# Designing a minibinder for a sugar phosphate isomerase

The target is a sugar phosphate isomerase from Nonomuraea.

Target sequence: MNEWTTQAVRQTRADPESAHRLFPQAERKGGPRARPALLALLDAGTIEALYRNGDAGERLSILRALPDLDLGPAALPIVEDALRTNDTRLIAAALGPYGSRWLDDHAFRQGVLKCVFMSIPLAEVDGLDRRHDAELTRMLADHAAERRAAGRTVPEDVLERLR

Starting binder sequence: MSELEKEREKLKKEILELLKEIYENEANAEFKLWYYHYMLKKDAEELMKELEKQLEDIEEEDKETMEEVIEKLREIEKINEEEEEEEEEE

A model of the two together, with the target as the first chain:
Amino acid sequence: MNEWTTQAVRQTRADPESAHRLFPQAERKGGPRARPALLALLDAGTIEALYRNGDAGERLSILRALPDLDLGPAALPIVEDALRTNDTRLIAAALGPYGSRWLDDHAFRQGVLKCVFMSIPLAEVDGLDRRHDAELTRMLADHAAERRAAGRTVPEDVLERLR
Amino acid sequence: MSELEKEREKLKKEILELLKEIYENEANAEFKLWYYHYMLKKDAEELMKELEKQLEDIEEEDKETMEEVIEKLREIEKINEEEEEEEEEE
């Protein structure tokens, strides 16, 4: 870690409110590891506030850091918000290891189907083999049948999940 | 097709047209409308509960339309309850 990051970590450890000032600067001044280092010091509420107030890059950094933060399910509001966006990078990051671990089955299935509608490759979804249940098969099959009835092709990664 | 089945199918068509009015201009319209159609086929009661939660957050201009959707879903549930009672009597 560079000197800026070391000082920012010390300030944030001493006073977590410092993160609101430091986190937006962190990538530019501290490099790619500064944001994760600051996030590791914060509770879920502070992280959610940083997410809500952040730009797309800050939001993406938070989503990508979640698996390495010991938050349990407390950051689920962040994942659920990302899944409501039209940003394919945020959607894919929301279905990374944290989302795969903590999303309930209902929300996870919707996320997978949203990937299909947004043309996000299903390979981007962490833990899909583990989380794929019979209901997800029914959802994918229903969507595939709808595409065929409309004269559209079904993506190969969807077909692979139905085999 | 029984009279109850005909009524249920008519209600489903009306619900989908109303949902289209609400959501067709949203960025996620295709996914949302597919999802609501899927839920309508699978579990109208669950769909009704989900949409009832959304009433507080929906745009004012769409509230009357959404309330109509929910009322039609309630009518479907009455049909389903009537069919269950007939089956239990057998």

All structures and outcomes here come from computation, and none has been measured by experiment.

## Trial 1

Problem: Do the binder replacements E30->P, F31->L and Y35->P improve recognition of the target?

Solution: No, predicted recognition is far worse than for the reference, meaning the best design so far, here the starting binder. In the reference's second helix, E30 pairs with target R152, F31 rests against target Q110, L113, K114 and F117, and Y35 hydrogen-bonds to target H106. The variant cannot be placed reliably. Two prolines probably disrupt the helix, though no replacement is tested alone.

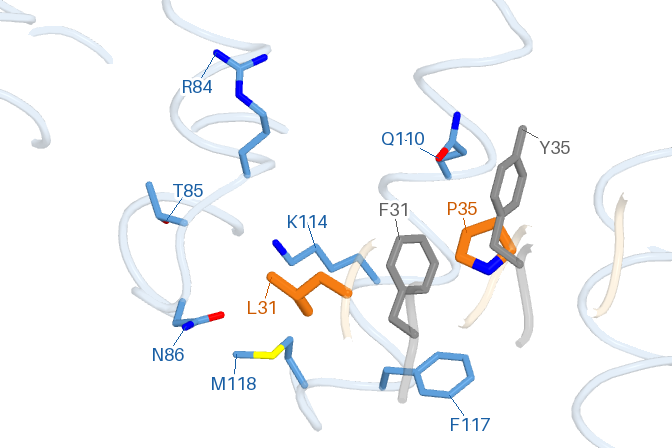
F31->L and Y35->P overlaid on the reference pose near target Q110, K114 and F117, with old side chains gray, new ones orange and target residues blue. These views use one predicted model apiece and draw its polar contacts as dashes; some don't hold up in repeat predictions, and the text doesn't count them.

## Trial 2

Problem: Would you regret ordering W34->I?

Solution: Probably; predicted binding gets far worse. Binder W34, in the second helix, lies against target L113, F117, M139 and H143 and hydrogen-bonds to target D142. With isoleucine, no dependable pose emerges, plausibly because it can neither span that largely hydrophobic patch nor donate the hydrogen bond.

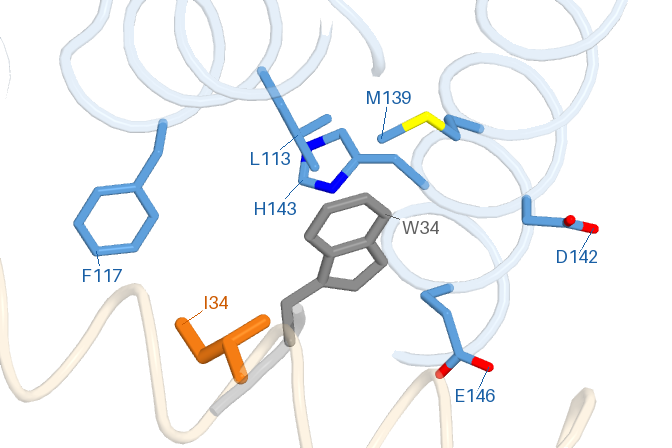
W34->I beside target L113, F117, M139, D142 and H143.

## Trial 3

Problem: With E30->D, Y38->M and K42->I, which way does binding move?

Solution: Sharply downward, in the prediction. In the reference, binder E30 and K42 form salt bridges with target R152 and E135 respectively, while binder Y38 hydrogen-bonds to target E135 and touches M139 and D142. The variant's placement is uncertain. Removing both partners of target E135 may hurt, as may shortening the acid.

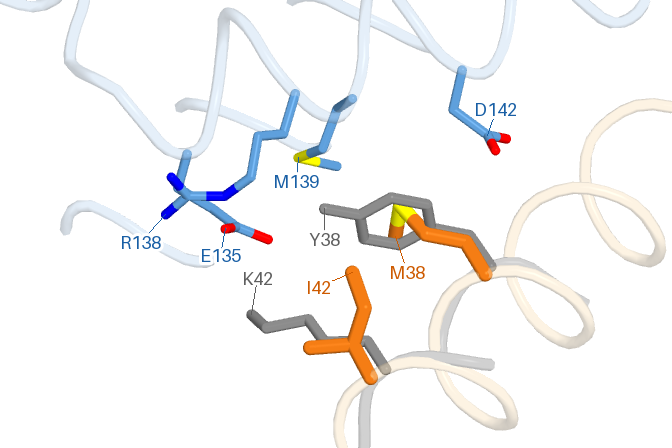
Y38->M and K42->I overlaid on the reference pose near target E135, M139 and D142.

## Trial 4

Problem: Do F31->I, Y35->F and E50->K confer better recognition?

Solution: No, modelled recognition worsens greatly, and no trustworthy pose remains. The binder gives up the F31 ring and the Y35 hydroxyl, and reverses the charge of third-helix E50, which only grazes target H106. Losing the well-packed ring is a plausible cause, but the effects cannot be separated.

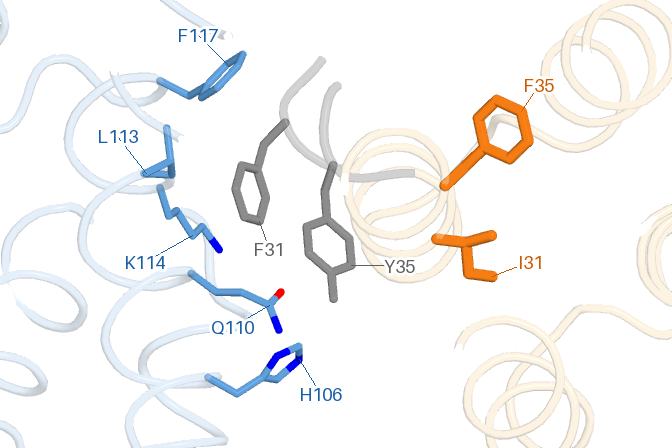
F31->I and Y35->F overlaid on the reference pose near target H106, Q110 and F117.

## Trial 5

Problem: Is N25->H an order you would regret?

Solution: Not really; predicted binding is about the same. In this design, neither asparagine nor histidine at this binder loop position keeps a lasting contact with the target. The reference keeps N25.

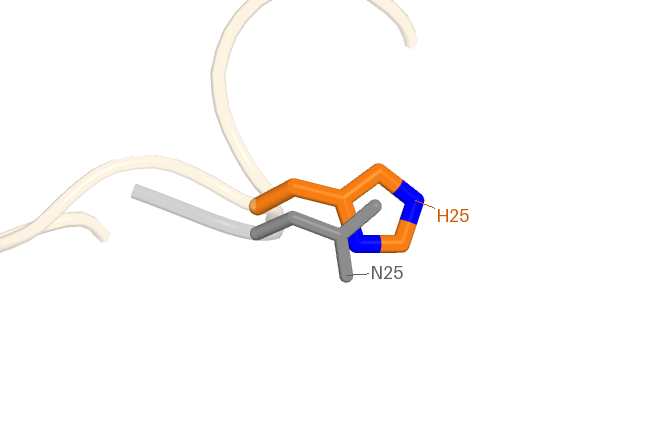
N25->H, with no target residue near enough to draw.

## Trial 6

Problem: For N28->E, Y35->F and D57->L, what is the direction of any change in binding?

Solution: Upward: predicted binding improves greatly, and this variant becomes the reference. In the second helix, binder N28 hydrogen-bonds to target K114 and the backbone of R84, whereas E28 forms a salt bridge with that lysine. Binder F35 loses the hydrogen bond to target H106 but nestles against H106, Q110 and M139. In the third helix, L57 leans on target R84, where D57 has no stable contact.

Elsewhere, binder N25 meets target N86 and binder M39 meets target H106, while binder E30 loses its bridge to target R152. Charge pairing and broader nonpolar packing may both help, but no single replacement can take the credit.

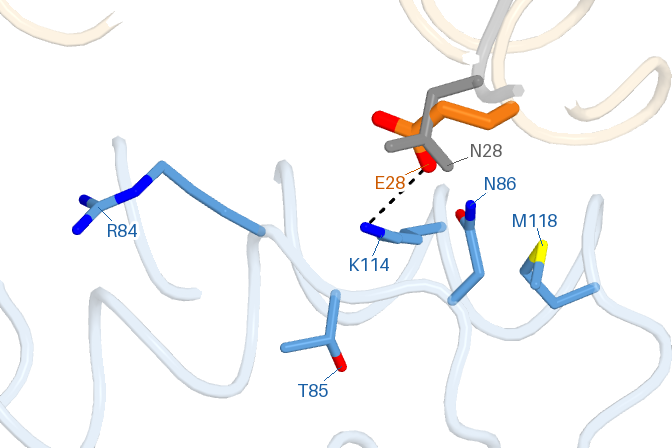
N28->E near target R84, N86 and K114.

## Trial 7

Problem: Do E28->N, W34->F and E50->D improve recognition?

Solution: No, computed recognition is far worse. In the reference, binder E28 pairs with target K114, W34 covers its hydrophobic patch, and E50 now hydrogen-bonds to target H106. The variant finds no convincing placement, perhaps because one side chain loses its charge and two lose reach.

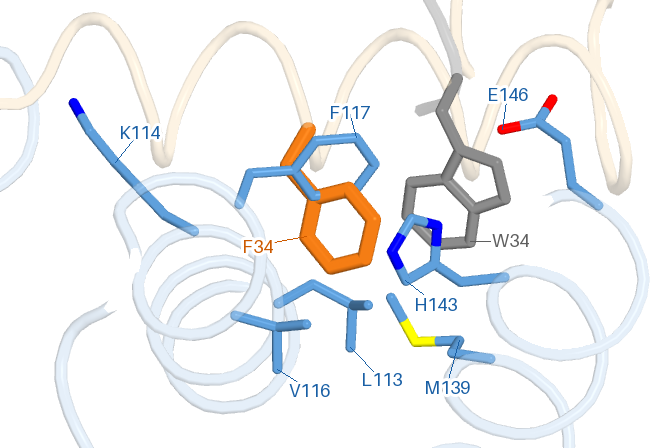
W34->F overlaid on the reference pose near target L113, F117, M139 and H143.

## Trial 8

Problem: Would you regret ordering K12->N, E28->W and M39->T?

Solution: Probably; binding is predicted to worsen. Binder W28 lies against target R84 and K114 but cannot form the salt bridge. Binder T39 loses methionine's contact with target H106, and first-helix N12 loses a faint touch on target E146. Binder F35 also slips off target H106. A new contact between binder A27 and target M118 apparently does not make up for these losses.

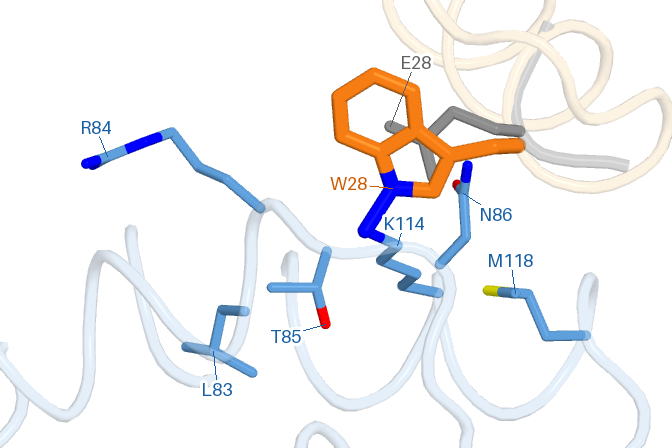
E28->W near target R84, K114 and M118.

## Trial 9

Problem: Which way, if any, does Q54->E shift binding?

Solution: Upward: modelled binding improves, and E54 joins the reference. Binder Q54, in the third helix, has no persistent partner, whereas glutamate forms a salt bridge with target R84. The two side chains are similar in size, so the added charge probably explains the gain.

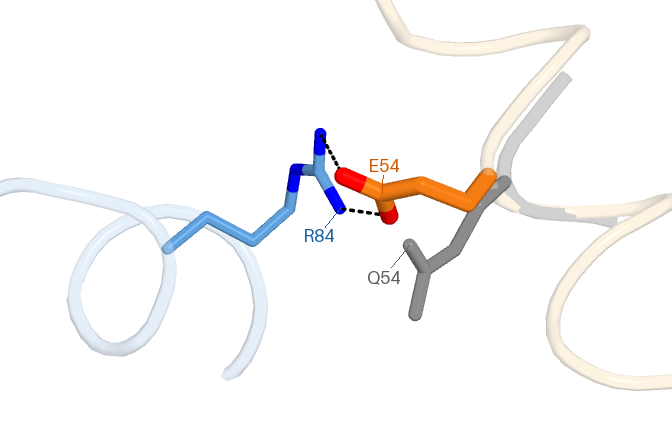
Q54->E beside target R84.

## Trial 10

Problem: Do K42->R, E46->R and N80->F confer improved recognition?

Solution: No, predicted recognition falls steeply. Binder R42 keeps the bridge to target E135 but presses against positively charged target R138, whereas K42 sits near target R109. Binder positions 46 and 80, in the third and fourth helices, hold no firm contact before or after. Despite new contacts with target M118, binder E54 loses its bridge to target R84 and binder E50 its hydrogen bond to target H106. This suggests an unfavorable shift of the interface, with no one replacement identified as the cause.

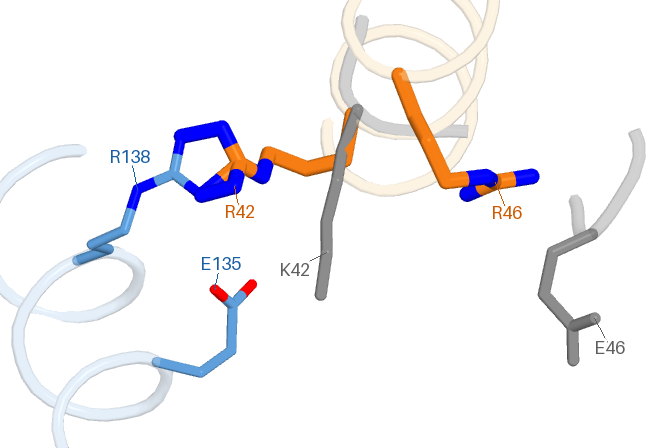
K42->R and E46->R, shown with target E135 and R138.

## Trial 11

Problem: Is L16->Y a replacement you would regret ordering?

Solution: Not really; computed binding is essentially unchanged. Neither leucine nor tyrosine engages the target from this site in the binder's first helix. The reference keeps L16.

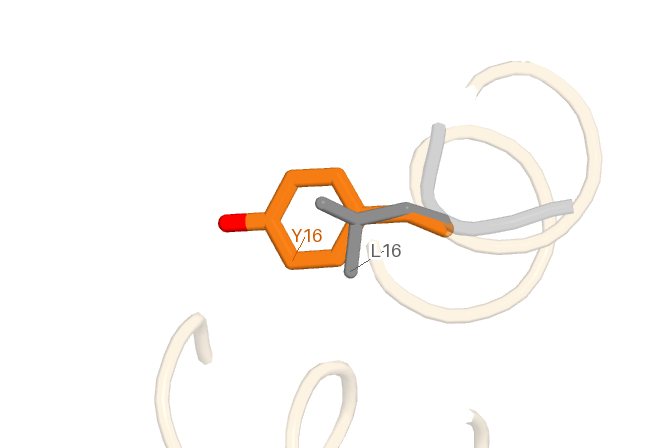
L16->Y, with no target residue close enough to show.

## Trial 12

Problem: For N25->H, M39->L and E46->R, which way does binding go?

Solution: Downward: predicted binding deteriorates greatly. Binder H25 loses the contact with target N86 and binder L39 the contact with target H106, although binder R46 now hydrogen-bonds to that histidine. Binder W34 switches its hydrogen bond from target D142 to E146, and binder E54 loses its salt bridge while E30 regains one. Any of the replacements could contribute.

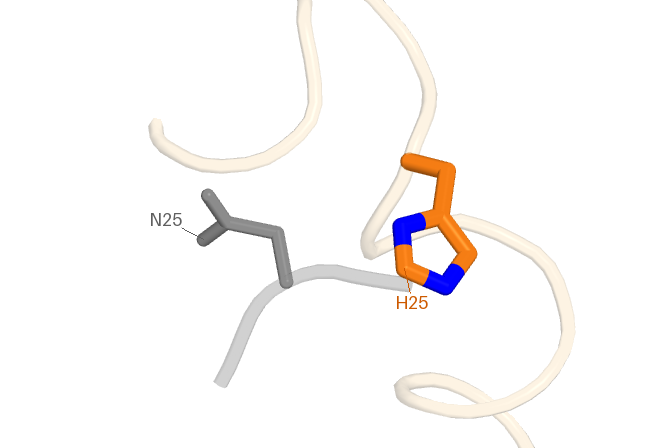
N25->H with the old binder overlaid on the new pose and no target residue near enough to draw.

## Trial 13

Problem: Do E28->M, Y38->M and K42->Q improve recognition?

Solution: No, modelled recognition worsens. Binder M28 touches target K114 and M118 without a salt bridge. Binder M38 keeps only target M139 among tyrosine's partners, and binder Q42 offers target E135 a hydrogen bond in place of a charge pair. The bridge from binder K41 to target D142 also disappears. Together, these neutral side chains seem a poorer match for the charged surface.

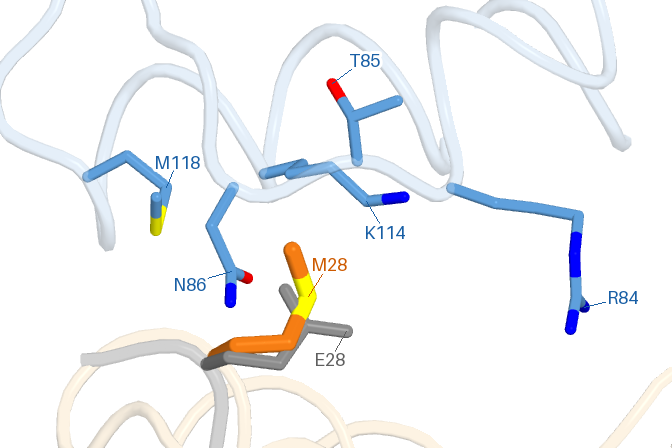
E28->M near target R84, K114 and M118.

## Trial 14

Problem: Would you regret ordering N25->H alone on the current reference?

Solution: Probably; predicted binding gets far worse. Binder N25 now rests against target N86, and histidine loses that contact, though binder E30 regains its bridge to target R152. The same replacement is neutral in trial 5, where there is no contact to lose, so its cost seems to depend on the surrounding design. One lost contact may not explain so large a drop.

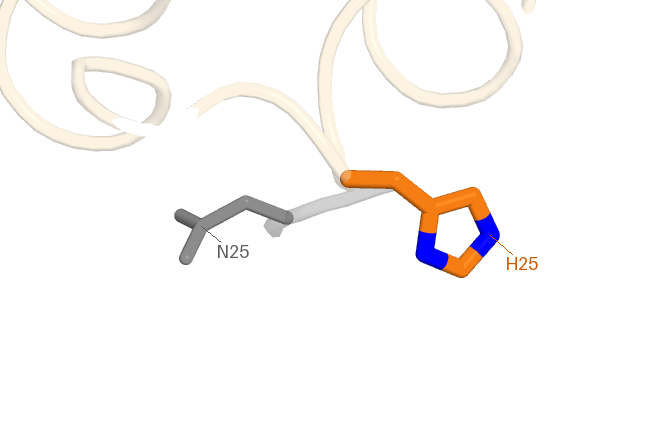
N25->H, with the earlier binder laid onto the variant's pose and no target residue within drawing range.

## Trial 15

Problem: For E46->R alone, what is the direction of any change in binding?

Solution: No clear change is predicted, and the reference keeps E46. Binder R46 reaches target H106, which glutamate does not, but the extra contact brings no evident benefit. This suggests that the losses in trials 10 and 12 arise from the other replacements or from the combinations.

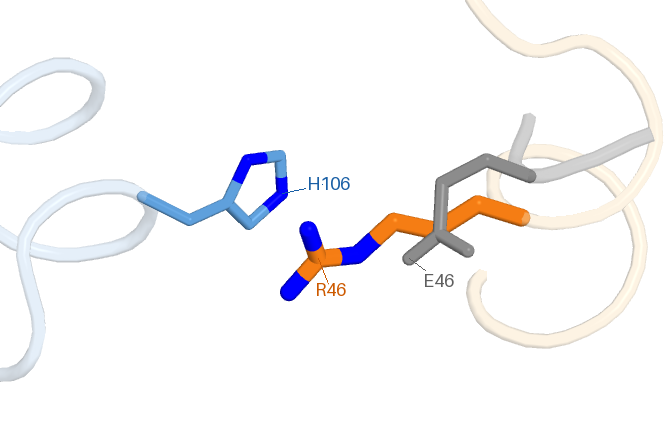
E46->R beside target H106.

## The resulting design and what the target wants

The best design is the reference from trial 9. It carries N28->E, Y35->F, Q54->E and D57->L, has a confidently modelled interface, and is predicted to bind far better than the start.

Final binder sequence: MSELEKEREKLKKEILELLKEIYENEAEAEFKLWFYHYMLKKDAEELMKELEKELELIEEEDKETMEEVIEKLREIEKINEEEEEEEEEE

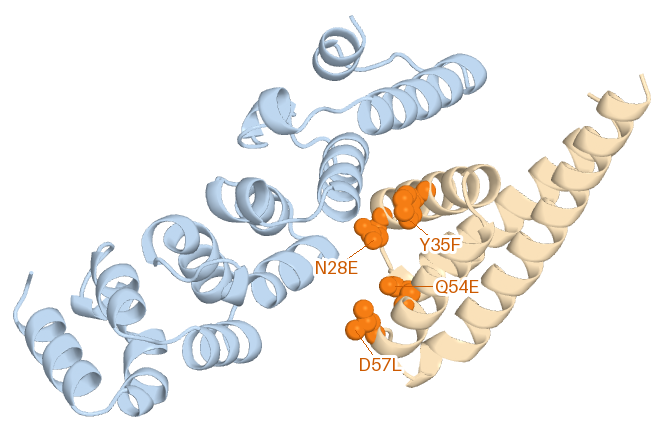
The whole final complex, with the target pale blue, the binder pale orange and side chains that differ from the start as orange spheres.

The predictions favor an aromatic core on the binder's second helix. F31 and W34 cover target L113 and F117, F35 meets target H106, Q110 and M139, and Y38 combines packing with a hydrogen bond to target E135. Of these, only W34 is tested alone, and tryptophan is strongly preferred to isoleucine.

Around that core, they favor complementary charges: acids at binder positions 28 and 54 for target K114 and R84, and lysines at binder positions 41 and 42 for target D142 and E135. They also favor keeping binder N25 against target N86 and, on less direct evidence, binder L57 against target R84 and binder M39 and E50 against target H106.

The predictions argue against prolines in the second helix, smaller side chains in the aromatic core, neutralizing the salt bridges to target K114 and E135, and histidine at binder position 25 once that loop touches the target.